User: How does this 69-residue minibinder sit on its target, an RNA binding protein from Eubacteriales?

Starting design: SSRDAKYRAQFKLAIQALKVMVANGEFEEARRLLEKVIREFEENPEISEELRKEFLRRLRKAYRKLAKQ

Target: MCESNVYLKDGESEVMLMESVDIIEPYETGLKLMDIFGKQLFIQAKIKDMTLLNHRIILERLPLDSVKESPKCLSLTAI

The two are predicted to dock like this:
């Protein structure tokens, strides 16, 4: 198992949003998720937690009208 | 090996997640997540020492950059 399952935490509930996700990237004011089969999901959420040993990523939904800071230029490509 | 491929995929996903958080200006949150990811790779006995060393070198470099934010 090389990928992670992504869950959405909204209040006190966690619901599996997508299995076998291997790509996460910013998209507009939210996130683009893609699984190993190329299926895409777009969601207005931020990353809350990640536990790679358990193949879990937890997202928290953002309010529809939330204001975000502009993206910052910090290169992590060397990593 | 297939275990190496597994851990390379986990590393890539961790880096993608950190880049997302940095792009959103969530620097303290990114730093905390990176500390956790570093610990996971440090403590995982299944990762080869060669791969662990390479991943940790890169993750610690990212951590130092984030610590200045």
């Amino acid at each position: 198992m090389c990928e992670s399952n992504v869950y959405l935490k909204d209040g006190e509930s966690e619901v599996m949003l997508m299995e076998s996700v291997d790509i996460i990237e910013p998209y507009e004011t939210g996130l683009k998720l893609m699984d190993i089969f190329g299926k895409q999901l777009f969601i207005q959420a931020k990353i809350k937690d990640m536990t790679l040993l358990n193949h879990r990523i937890i997202l928290e939904r953002l309010p529809l009208d939330s204001v975000k800071e502009s993206p910052k230029c910090l290169s992590l490509t060397a990593i | 090996s297939s275990r190496d491929a597994k851990y390379r995929a986990q590393f890539k996903l961790a880096i993608q997640a950190l880049k997302v958080m940095v792009a959103n200006g969530e620097f303290e949150e990114a730093r905390r997540l990176l500390e956790k990811v570093i610990r996971e790779f440090e403590e995982n006995p299944e990762i080869s020492e060669e791969l662990r060393k390479e991943f940790l070198r890169r993750l610690r470099k990212a951590y130092r950059k984030l610590a200045k934010q």

Expert: The structures and binding outcomes here are all computed predictions, not measurements. The binder's first helix lies across target I24, P26, I47 and M50, its second meets target D49 through L53, and its third reaches the target's tail at S75 and I79. Each design is compared with the reference, the best so far, beginning with this one.

User: What does L33V/K36N do?

Expert: Binder L33 rests on target M50, while K36 forms a salt bridge with target D49 and hydrogen bonds to T51 and the M50 backbone. The design ranks far worse. V33 still meets target M50, but N36 only grazes D49. Asparagine probably lacks the reach and charge to replace lysine, though the two substitutions cannot be separated.

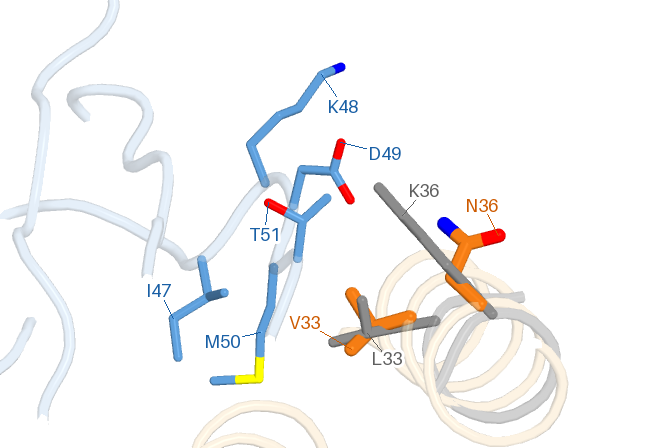
Binder L33V/K36N near target D49, M50 and T51, with old side chains gray, new ones orange and target residues blue. Only one of the repeated predictions is pictured each time, with dashes for its possible hydrogen bonds; the discussion ignores those that don't recur across predictions.

User: And A14F/Q16V?

Expert: In the first helix, A14 lightly touches target M50 and L52, and Q16 hydrogen bonds to the target I24 backbone. This pair underperforms badly in silico. F14 gains packing against target M50 and L52, but valine's side chain cannot make the hydrogen bond, a plausible cause.

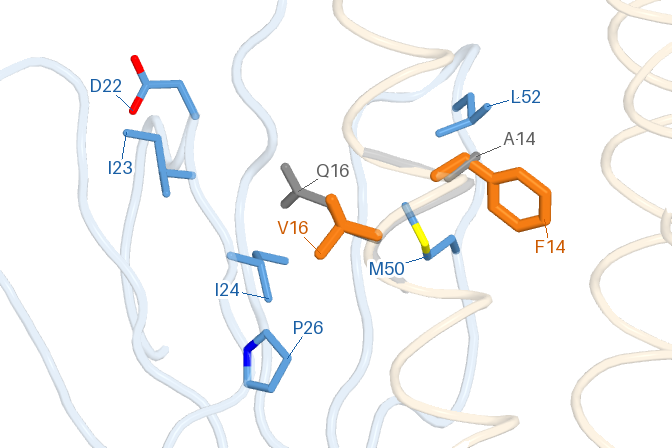
Binder A14F/Q16V beside target I24, M50 and L52.

User: What about I15K/K65E?

Expert: Binder I15 lies against target I79, and K65, in the third helix, bonds to the target S75 backbone. The design ranks better and becomes the reference. K15 keeps the I79 contact, while E65 meets target L76 and hydrogen bonds to both the backbone and side chain of T77. A carboxylate accepting these bonds may hold the tail more securely.

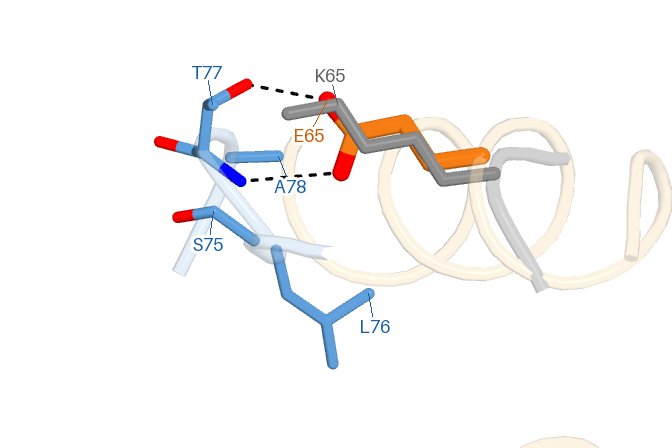
Binder K65E with target S75, L76 and T77.

User: How does K6R/A62R fare?

Expert: Binder K6 skims target M1, C2 and H55, and A62 sits against target I79. The change is computed to be unfavorable. R6 rests on target C2, but R62 finds no stable partner, and binder F11, K15 and L18 all lose target I79. A long, charged residue at 62 may disturb that hydrophobic seat.

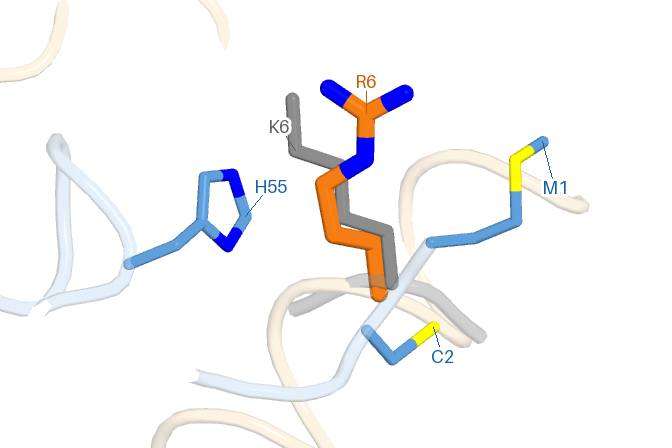
Binder K6R near target M1, C2 and H55.

User: What happens with A17K/E40S?

Expert: Binder A17 touches target M50, and E40, in the second helix, hydrogen bonds to the backbone of target L52 and L53. The design ranks far worse. It has no reliable predicted placement, so new contacts cannot be read. Lysine may bury a charge against a hydrophobic surface, and serine may be too short for those bonds.

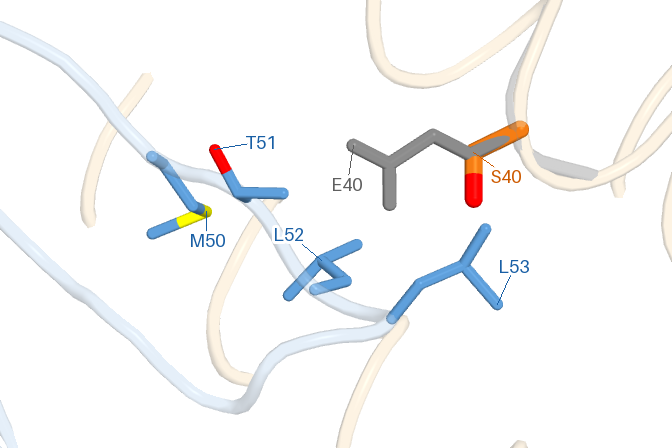
Binder E40S, overlaid on the reference pose, with target T51, L52 and L53.

User: And Q16H/V22S?

Expert: Binder Q16 bonds to the target I24 backbone, and V22 leans on target L74 and L76. The pair underperforms in silico. H16 lies against target I23 and I24 without the bond, while S22 keeps target L76 and bonds to the L74 backbone. Those gains perhaps fail to repay the loss of glutamine's bond.

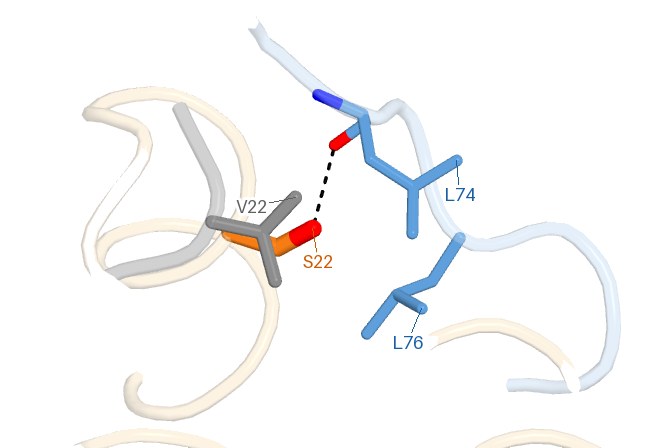
Binder V22S beside target L74 and L76.

User: What does K6V/Q16V give?

Expert: Binder K6 has only glancing contacts around target C2, and Q16 has its bond to target I24. The result is computed to be strongly unfavorable. V6 settles on target M1 and C2, but V16 merely brushes target I24 and P26. Each Q16 replacement so far loses the bond and ranks lower, suggesting that it matters, although none is made alone.

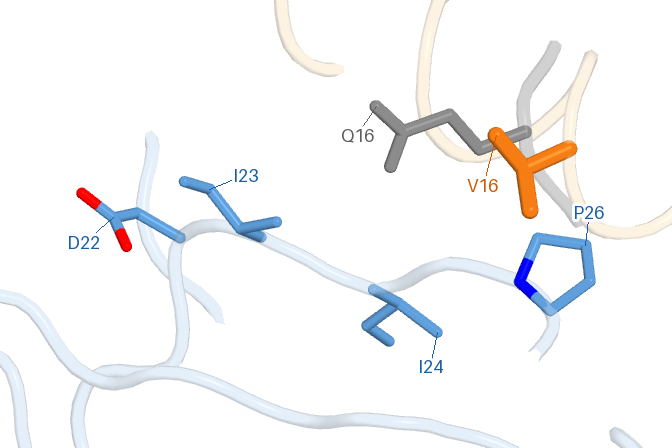
Binder Q16V with target I23, I24 and P26.

User: How about A9Y/V20F/E40M/E65S?

Expert: Binder A9 touches target C2, and V20 nestles among target E25, P26, L31 and I47. E40 bonds to target L52 and L53, and E65 to target T77. Together these rank far worse. Y9 adds bonds to the backbone of target S4 and V21, and F20 reaches target K46, but M40 keeps only packing and S65 hardly meets the tail. Losing both glutamates' hydrogen bonds probably outweighs the additions.

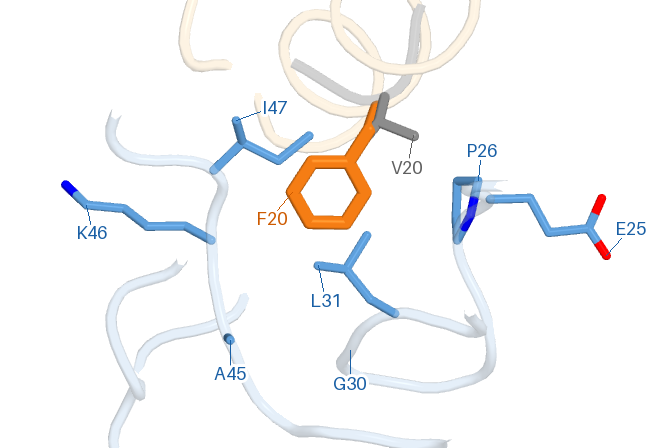
Binder V20F among target P26, L31, K46 and I47.

User: And N24E/K61H?

Expert: Binder N24, ending the first helix, grazes target K68, while K61 rests on target A78. This design underperforms by a wide margin in silico. E24 makes only faint contacts around target G30, L31 and K46, and H61 has no lasting partner. A charge may fit poorly beside target L31, but the contacts do not clearly explain so large a drop.

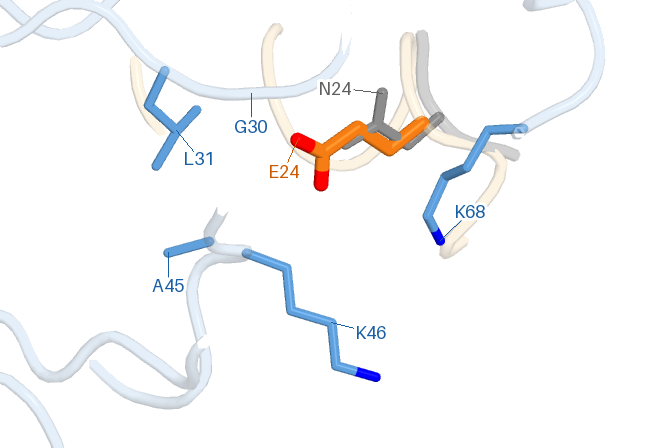
Binder N24E near target G30, L31, K46 and K68.

User: What about K6L/A62T?

Expert: Binder K6 skims the start of the target chain, and A62 touches target I79. The ranking is essentially unchanged, so the reference stays. L6 meets target C2, and T62 contacts target L76 and I79. Unlike arginine, threonine seems to fit beside the tail, without evident benefit.

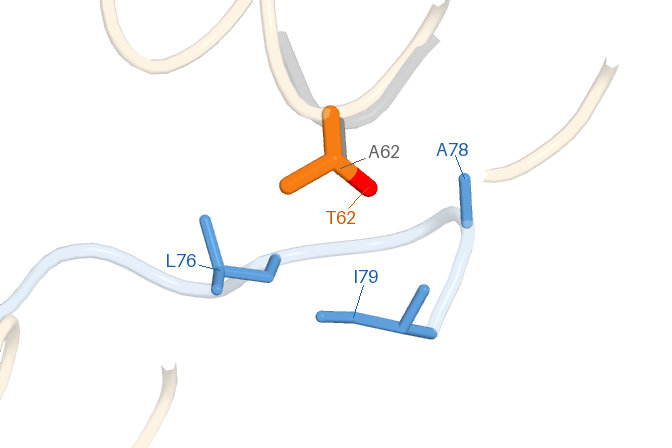
Binder A62T with target L76, A78 and I79.

User: What comes of A5V/F11V/K12E/Q69M?

Expert: Binder A5 brushes target C2, and K12 brushes target D22 and I23. F11 lies on target I79, and the terminal Q69 on target L74. The set is computed to be highly unfavorable. V11 and E12 have no stable contacts, while V5 and M69 have only marginal ones. Lost aromatic packing could contribute, as could repulsion between E12 and target D22.

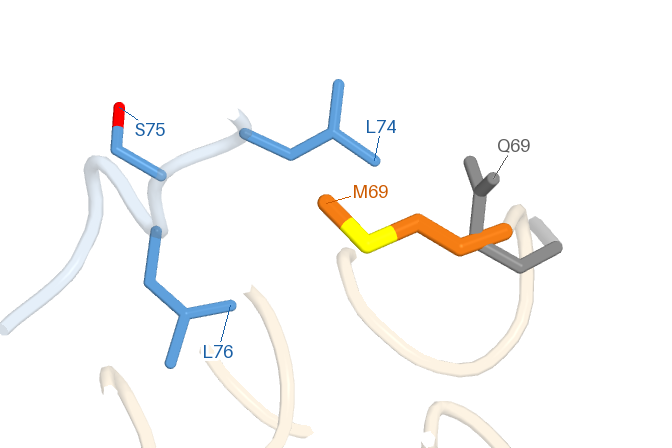
Binder Q69M near target L74, S75 and L76.

User: How does V20T/V37F do?

Expert: Binder V20 contacts target E25, P26, L31 and I47, and V37, in the second helix, touches target L52. The design outperforms the reference in silico and replaces it. T20 lies along target I24, E25 and P26, while F37 spans target M50 and L52. The ring plausibly fills this hydrophobic patch better, and threonine adds polarity at about valine's size, so either could help.

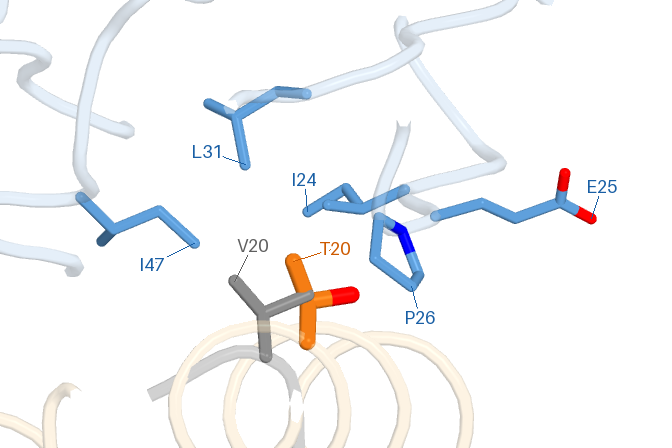
Binder V20T beside target I24, E25 and P26.

User: And A17Y/A23Y/E26D/E65S?

Expert: Binder A17 touches target M50, A23 touches target P26, the loop residue E26 meets target K46, and E65 bonds to target T77. This combination ranks far worse. No dependable binding arrangement emerges. Tyrosines may crowd surfaces where alanines fit closely, and serine may again forfeit the tail bonds.

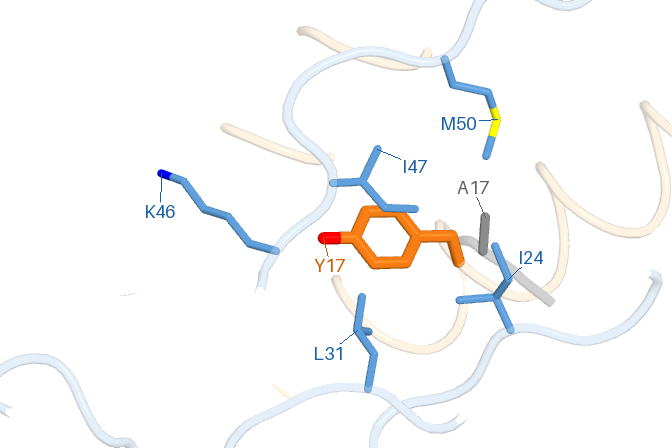
Binder A17Y with target I24, I47 and M50.

User: What about A17V/N24M/F41Y/R58E?

Expert: Binder A17 rests on target M50 and F41 on target L52. In this reference, N24 and R58 bond to the backbone of target G30 and A78, respectively. The set is computed to be favorable and becomes the reference. V17 reaches target I47 as well as M50, and M24 fits against target P26, G30, L31 and K46. Y41 keeps its contact, E58 only grazes target A78, and binder T20 gains a bond to the target I24 backbone. Added hydrophobic packing is a likely reason, though no single substitution can take the credit.

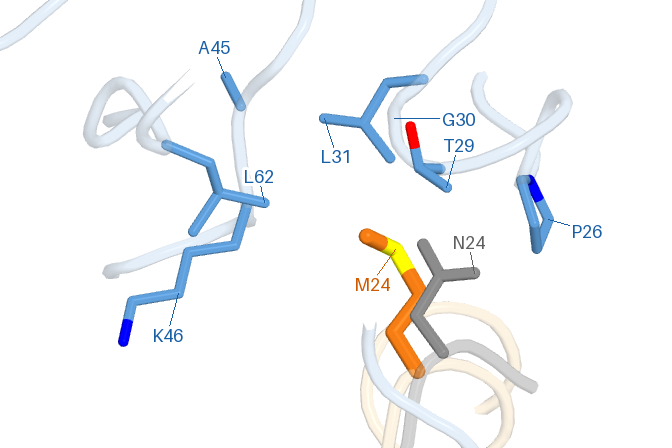
Binder N24M among target P26, G30, L31 and K46.

User: What does A62F/Q69Y do?

Expert: Binder A62 now just brushes target L76, and Q69 has no consistent partner. The design ranks about level and is not kept. F62 contacts target L76 and I79, and Y69 meets target L74. Extra packing on this possibly flexible tail appears to add little.

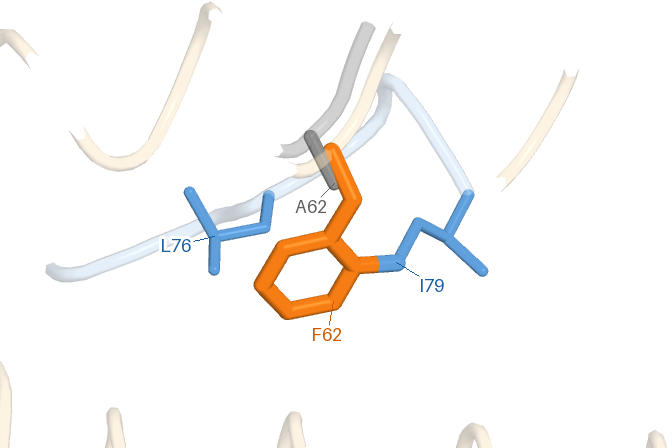
Binder A62F beside target L76 and I79.

User: And A14P/K36H?

Expert: Binder A14 lightly touches target M50 and L52, while K36 holds its salt bridge to target D49 and bonds to M50 and T51. The pair ranks worse. P14 presses on target M50 and L52, but H36 loses lysine's interactions, and binder Q10 loses target L52. The missing lysine is again a likely cause, and proline may also distort the first helix.

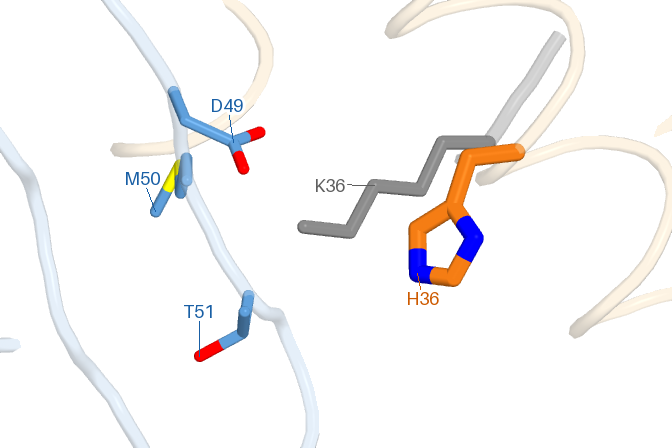
Binder K36H near target D49, M50 and T51.

User: Which design is best overall?

Expert: The one carrying I15K/A17V/T20 in place of V20, together with N24M/V37F/F41Y/R58E/K65E. It ranks far better than the start, and its interface is predicted with confidence.

Final design: SSRDAKYRAQFKLAKQVLKTMVAMGEFEEARRLLEKFIREYEENPEISEELRKEFLRELRKAYRELAKQ

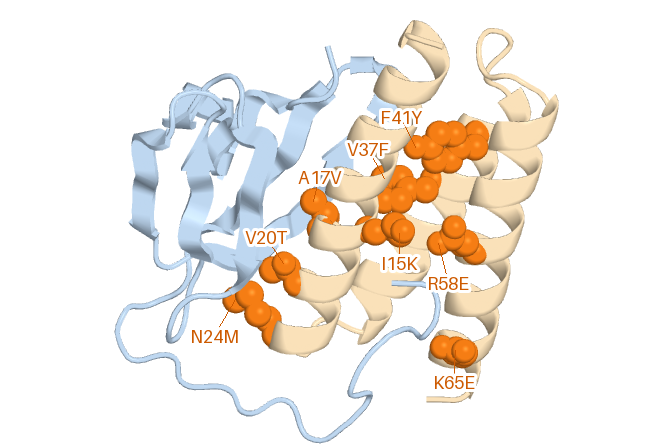
The whole final complex, with the target pale blue, the binder pale orange and side chains that differ from the start as orange spheres.

User: What does this target want from a binder?

Expert: The predictions favor a hydrophobic center edged by hydrogen bonds, many to the target backbone. Because the substitutions come in groups, each position's preference is an inference.

In the center, they favor a compact valine at binder 17 against target I47 and M50, an aromatic ring at 37 over target M50 and L52, and a flexible methionine at 24 beside target P26 and L31. Around it, they favor binder Q16 and T20 bonding to target I24, K36 pairing with target D49, Q10 and E40 bonding to the backbone around target L52, and E65 holding target T77.

They disfavor replacing binder Q16, K36, E40 or E65 with side chains that drop those bonds, even when packing grows elsewhere. Lysine or tyrosine at 17, arginine at 62, proline at 14 and glutamate at 12 or 24 also appear only in lower-ranked designs. Larger uncharged residues at 62 seem tolerated but bring no predicted gain.